The target is a GCN5-related N-acetyltransferase from Deinococcus.

Target sequence: MKTKTAHLGDAQALYAVYRDSPDYFQMLGTEIPTAAEVELELGLALMDRRRHVELIEHGGQVVGVLDWKEAYPEPQDVTVNLLLLTPPQRGSGLGSRVMWDLESRLPTSTARLMASVLGENPAGARFWERLGYRFAVDARPVMTWYAKPLGTNGTSGPESGAPHGSAGERPVGVSPQALPLRVS

Starting nanobody, numbered sequentially along the chain: DVQLVESGGGLVQPGGSLRLSCAASGFTLFFYTLGWFRQAPGKEREFIGAIIPLGSRPFYAVSVKGRFTISRDNSKNTLYLQMNSLRPEDTAVYYCAASDINGALEPRFMEYWGQGTLVTVSS

Predicted starting complex, target first:
Amino acid sequence: MKTKTAHLGDAQALYAVYRDSPDYFQMLGTEIPTAAEVELELGLALMDRRRHVELIEHGGQVVGVLDWKEAYPEPQDVTVNLLLLTPPQRGSGLGSRVMWDLESRLPTSTARLMASVLGENPAGARFWERLGYRFAVDARPVMTWYAKPLGTNGTSGPESGAPHGSAGERPVGVSPQALPLRVS
Amino acid sequence: DVQLVESGGGLVQPGGSLRLSCAASGFTLFFYTLGWFRQAPGKEREFIGAIIPLGSRPFYAVSVKGRFTISRDNSKNTLYLQMNSLRPEDTAVYYCAASDINGALEPRFMEYWGQGTLVTVSS
């Protein structure tokens, strides 16, 4: 497994990840974006120097996306906006390896990783909990935030027993310590 | 550059209606968390409602549910807030805000803000 920075030429590969993940968009209550919409989104994301869109490769194929932002919500935080794997790759520990790789690349000044679980997604919540993230913010029914403090060297050790079935972890912002948000 | 410009504020009688617009430039609304917030004099900025990226359904704070409706027009790159059954306590400066991070619902996590438009509901 490896990750690599996406370029505009990768828009079709990214689109294929979304097309092959209809359950994620059904959970969100929306349509799968068109290829043109994916290309536009990718171009806009790449304009933000703090935002990183990475393609997840396994066996020479693009099998997922890791989308994360540095210095957000606070200067010493990193937030995972999306970790999405195609269905054949779920439950294999690949998501855990992707996150462990990200953690190993972060500067030692990074104090906390943030991630969110969008909608009603208990499997996503269990995924983050198995990686040592703890529930932090309740913004249901939109999302919940999970947070993992990092040590003085900015890394966490390997986690055994990586959770399976992770799909579409994205942050939806509220304060890590905020009261539950009521959605109308 | 990302820019948000609110319009449509003004003076309205209790029970009246207003529609606010938020014109966006420098990004496509479909891929951003888009929110409406308000700030009454002497109070903190309050969340009203939002649309998350790739989602189609807005959600609302309890205080405005059933009275306010958020919509977007992607062809005009514009976010709307339809406010009905207005009350004097709805008097505030109304802001639209955006973040490229999904579901940034707290004001301190929204990275892009308009300048605001004043809504006054006279008693």

Every structure and binding outcome described here is predicted by computation rather than measured.

## Step 1: L54R

In CDR2 of the binder, L54 forms a backbone hydrogen bond to target T30. For the L54R variant, predicted affinity relative to the starting design rises, and it becomes the parent. The binder repositions, with R54 lying against target P33 and forming a salt bridge to E41, while binder E111 replaces F109 against target Y72. The gain probably comes from pairing a long, positive side chain with a helix glutamate, which leucine cannot do.

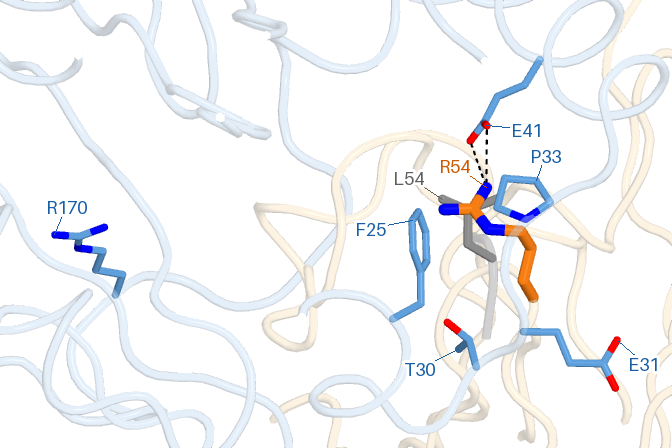
L54R, with the old side chain in gray, the new one in orange, and target residues including T30, P33 and E41 in blue. These views use one predicted model apiece and draw its polar contacts as dashes; the text goes by what most predictions agree on, which may be fewer bonds.

## Step 2: S56H

Binder S56, also in CDR2, only grazes target G29. When S56H is tried, modelled binding holds about steady, and the parent is retained. The pose shifts, but histidine makes only marginal contact with target E31, suggesting that its ring finds little to engage.

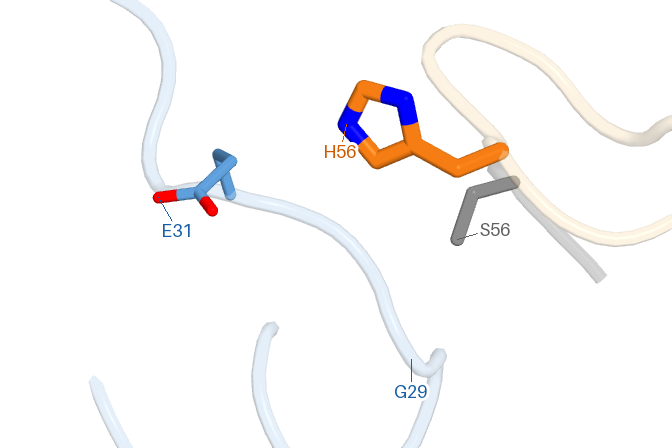
S56H beside target G29 and E31.

## Step 3: N102I

In CDR3, binder N102 makes a backbone hydrogen bond to N81 on a target strand. The N102I variant shows better predicted binding and is carried forward. The backbone bond survives, and in the altered pose binder S99 hydrogen-bonds to target Y72, while binder E106 and F109 meet target V137 and M114, respectively. Isoleucine may act indirectly, its β-branched side chain restricting the loop to a shape that seats its neighbors better.

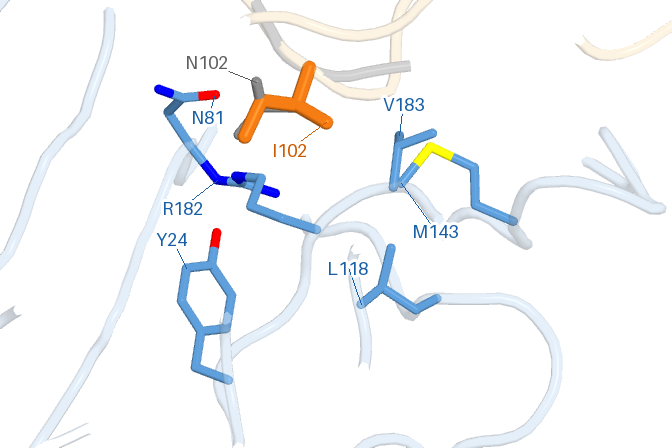
N102I with target Y24, N81 and M143.

## Step 4: L105V/F109Q

Within CDR3, L105 rests on target V142, while F109 contacts target P73, M114, V137 and W145 and makes a backbone hydrogen bond to Y72. For the L105V/F109Q variant, computed affinity rises, and both mutations enter the parent.

V105 still meets target V142, and Q109 retains target Y72, P73 and W145. As the binder moves, its F59 reaches target P141 and its R108 forms a salt bridge with target E74, although its G103 loses a backbone hydrogen bond to W145. Reduced bulk may permit this arrangement, but neither mutation can be credited separately.

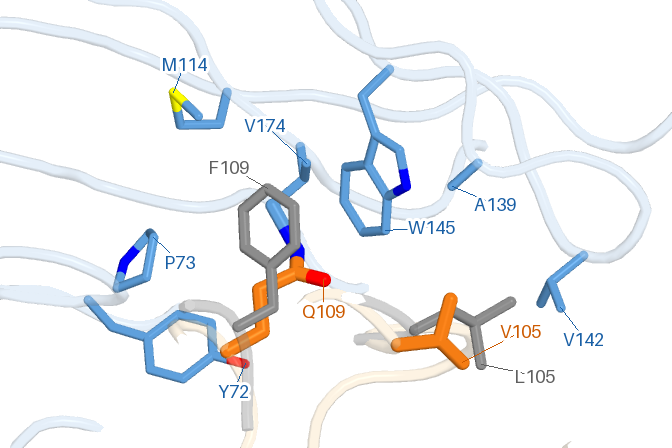
L105V/F109Q with target Y72, P73, V142 and W145.

## Step 5: R108K

R108 in CDR3 forms the salt bridge to target E74. With R108K, binding is predicted to stay about level, so arginine remains. Lysine only brushes target P73 and E74, while binder framework residue F47 gains contact with target V142. Either the salt bridge contributes little or the added contact offsets its loss.

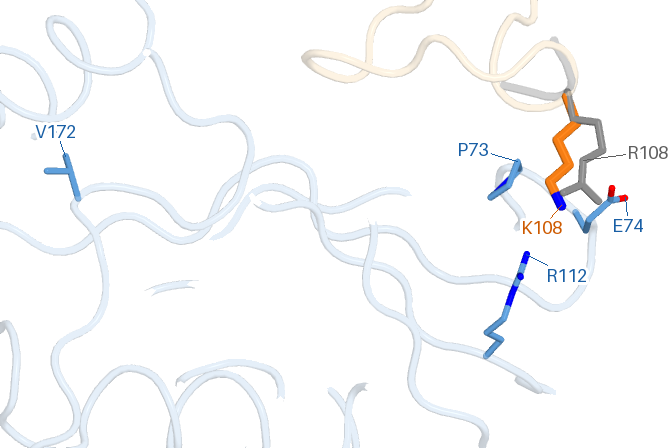
R108K near target P73 and E74.

## Step 6: F30N

Binder F30, in CDR1, makes glancing contact with target E37. The F30N variant shows essentially unchanged predicted binding and is not adopted. Asparagine has no stable target partner, and binder F31 loses contact with E37. The aromatic ring at position 30 thus appears dispensable.

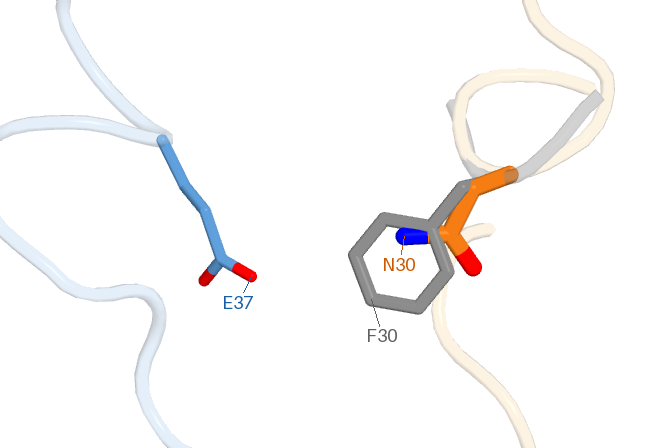
F30N and target E37.

## Step 7: R54N

Binder R54 lies along target T30 and P33 and pairs with E41. For the R54N variant, predicted affinity falls sharply, and the parent stands. Asparagine offers only a backbone hydrogen bond to T30. In the shifted pose, binder F31 leaves target L40 and L44, and binder I52 leaves T30. A new backbone bond between binder S56 and target G29, and contact between binder V105 and target A139, do not compensate. Like the original leucine, asparagine lacks the reach and charge to pair with E41, which likely explains why both fare worse than arginine.

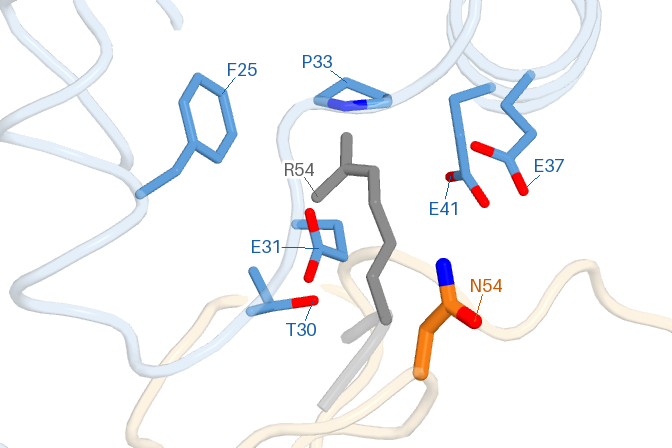
R54N with target T30, P33 and E41.

## Step 8: I52F/I101L

I52 in CDR2 sits against target L28 and T30, and I101 in CDR3 against target K69, Y72 and N81. When I52F/I101L is tried, modelled binding drops steeply, and both isoleucines are kept. F52 contacts target V142 and M143 instead, while L101 adds target R51 and T79 to its existing partners. Binder G103 regains its bond to target W145, but binder F59, I102 and V105 lose packing against target P141, N81 and V142, respectively. The larger ring may displace the binder, though a cost from I101L cannot be excluded.

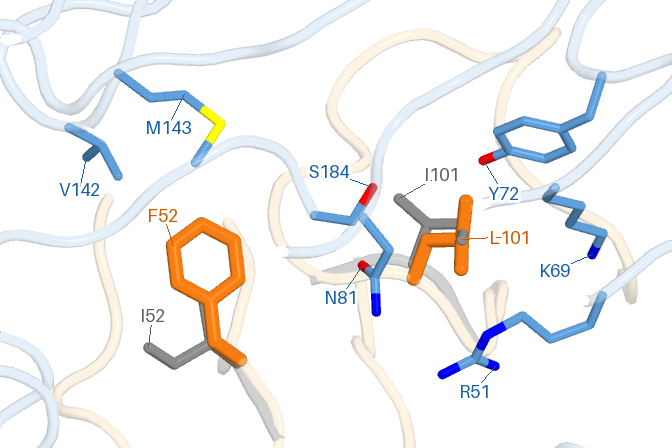
I52F/I101L with target R51, K69, Y72, N81, V142 and M143.

## Step 9: I52V/R108M

In the parent, I52 touches target L28 and T30, and R108 pairs with target E74. The I52V/R108M variant shows poorer predicted binding and is set aside. Valine keeps L28 but not T30, and methionine lies against E74 with no charge to complement it. The pose changes, bringing binder V105 to target A139. Since R108K gives up the salt bridge at no evident cost, the shortened residue 52 is the likelier cause, although it is not isolated here.

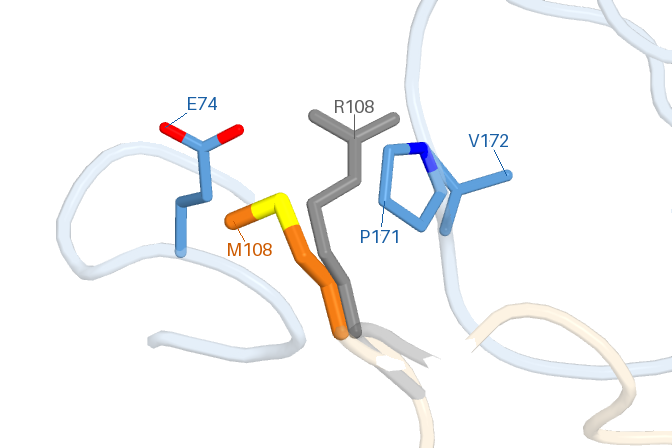
The R108M mutation beside target E74.

## Step 10: S56L

Binder S56 has only a faint contact with target G29. For the S56L variant, computed affinity stays roughly level, and serine is retained. Leucine settles against target T30 without evident benefit. Together with S56H, this suggests a tolerant position at the rim of the interface.

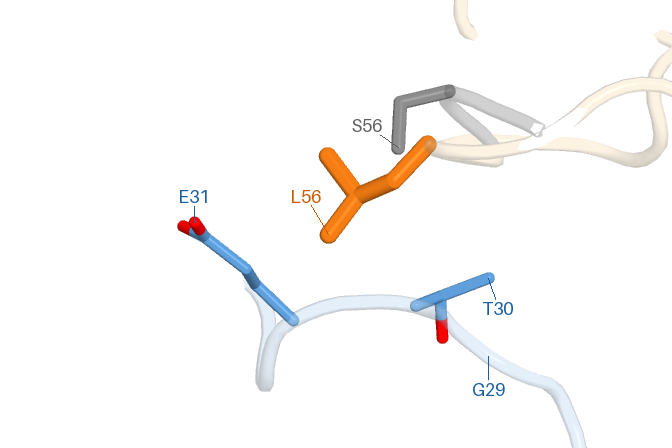
S56L with target G29, T30 and E31.

## Step 11: F59V

F59 in CDR2 covers P141 and V142 of a target loop. With F59V, binding is predicted to drop, leaving the parent in place. Valine touches the same residues, while binder G103 gains a backbone hydrogen bond to target W145 and binder V105 reaches target A139. These contacts do not explain the decline, though a broad aromatic ring may cover the nonpolar loop more fully.

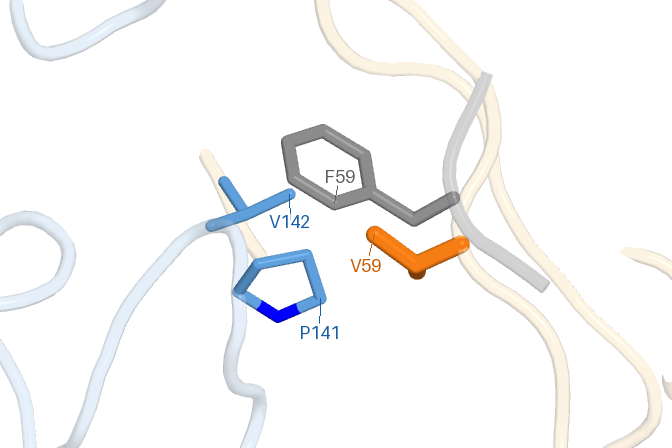
F59V against target P141 and V142.

## Step 12: I102T

Binder I102 now lies against target N81 and M143, besides making its backbone hydrogen bond to N81. The I102T variant shows about the same predicted binding, and isoleucine stays. Threonine preserves that bond, adds one to target S184, and rests against target R182 instead. Both residues are β-branched, so shape may matter more here than hydrophobicity.

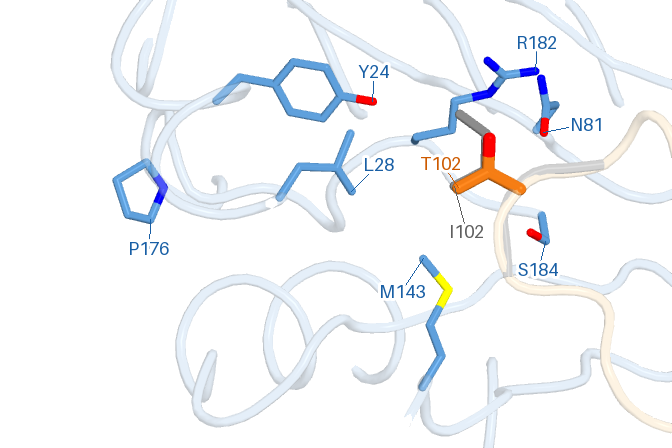
I102T with target N81, M143, R182 and S184.

## Step 13: F30K

Binder F30 is only just within reach of target E37. For the F30K variant, predicted affinity stays close to that of the parent, which is retained. Lysine forms a salt bridge with E37, while binder F31 loses its contact there. Phenylalanine, asparagine and lysine perform alike, as might be expected at an exposed site where water competes for charged groups.

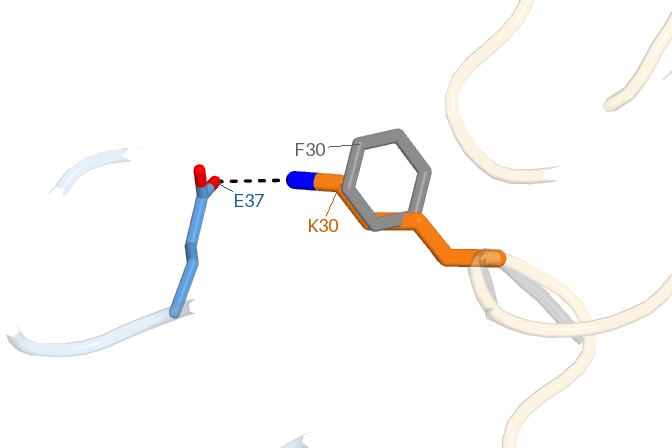
F30K and target E37.

## Step 14: I102N

Binder I102 contacts target N81 and M143, and I102N returns it to the starting residue. When this is tried, modelled binding drops markedly, and the mutation is rejected. The backbone bond to N81 persists, but the packing against both partners disappears and the binder shifts. Because threonine is tolerated, polarity alone is an unlikely cause; the loss of β-branching fits all three residues better.

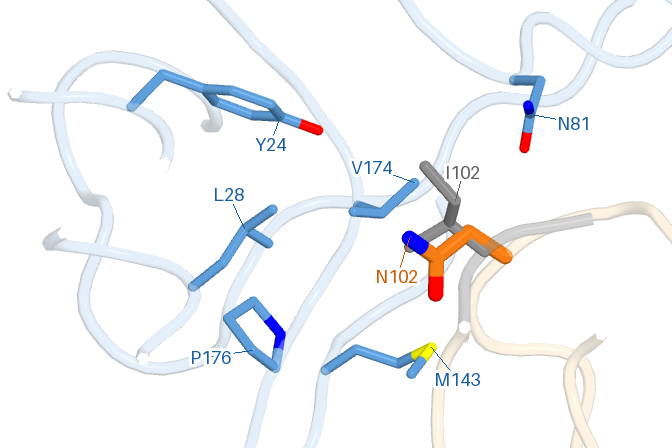
I102N with target Y24, L28, N81 and M143.

## Step 15: G103I

G103 in CDR3 lightly contacts target V142, M143 and W145. The G103I variant shows much poorer predicted binding, so glycine remains. Isoleucine meets M143, but the pose changes, and binder F59, E106 and Q109 part from target P141, V137 and P73, respectively. The loop probably needs the small size or backbone freedom of glycine to lie close to this surface.

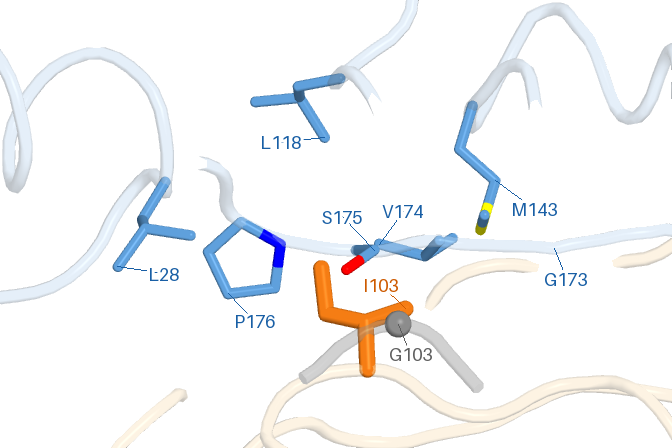
G103I with target L28, L118 and M143.

## Step 16: I52V/E111D

Binder I52 contacts target L28 and T30, while E111 in CDR3 forms salt bridges with target R50 and K69 and leans on Y72. For the I52V/E111D variant, computed affinity falls, and neither mutation is kept. Valine again loses T30, and aspartate preserves the salt bridges but not the Y72 contact. The binder shifts, with its I101 reaching target W145. Both I52V variants decline, which implicates the shorter valine, although E111D may also contribute.

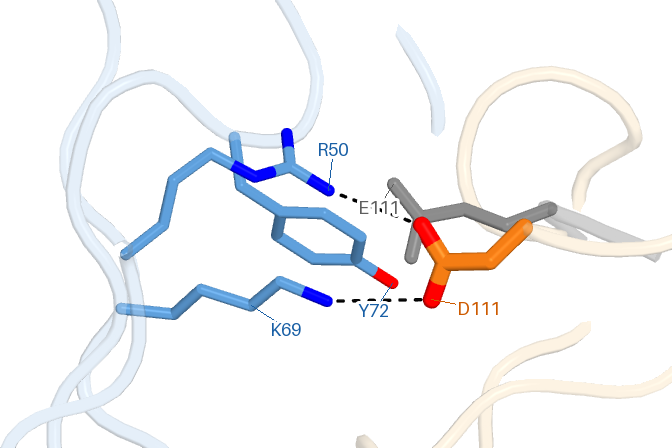
The E111D mutation with target R50, K69 and Y72.

## The final design and what the target favors

The best design is L54R/N102I/L105V/F109Q, the parent since step 4. It is predicted to bind far better than the starting nanobody, and its interface is modelled with confidence.

Final sequence: DVQLVESGGGLVQPGGSLRLSCAASGFTLFFYTLGWFRQAPGKEREFIGAIIPRGSRPFYAVSVKGRFTISRDNSKNTLYLQMNSLRPEDTAVYYCAASDIIGAVEPRQMEYWGQGTLVTVSS

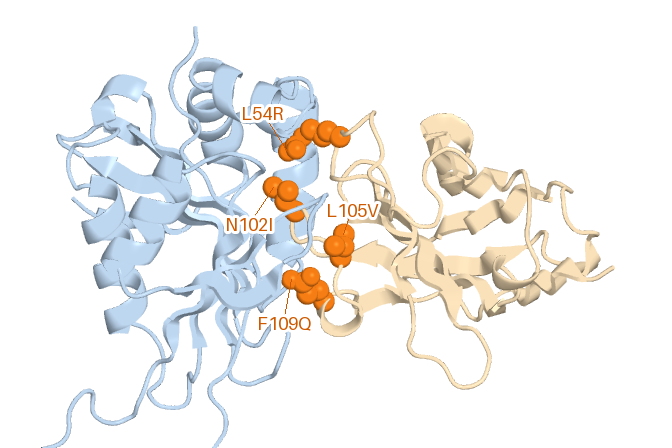
The final complex, with the target in pale blue, the binder in pale orange, and side chains that differ from the start as orange spheres.

In CDR2, the predictions favor a long, positive side chain at 54 to reach target E41, an aromatic ring at 59 over target P141 and V142, and probably isoleucine at 52 to span target L28 and T30. In CDR3, they favor a β-branched residue at 102 beside target N81, followed by glycine at 103. Binder V105 and Q109 are supported only as a pair.

The modelled interface also rests on binder F31 against the target helix bearing L40 and L44, on binder S99 and I101 at target Y72, and on the acidic binder residues D100 and E111 facing the target's basic R50, R51 and K69. None of these binder positions is varied alone, so their requirements are inferred from contacts.

Binder positions 30, 56 and 108 tolerate the single substitutions tried, and an added contact at 30 or 56 brings no predicted gain. The changes to avoid, according to the predictions, are asparagine at 54 or 102, bulk at 103, a small side chain at 59 and, less certainly, a larger or smaller residue at 52.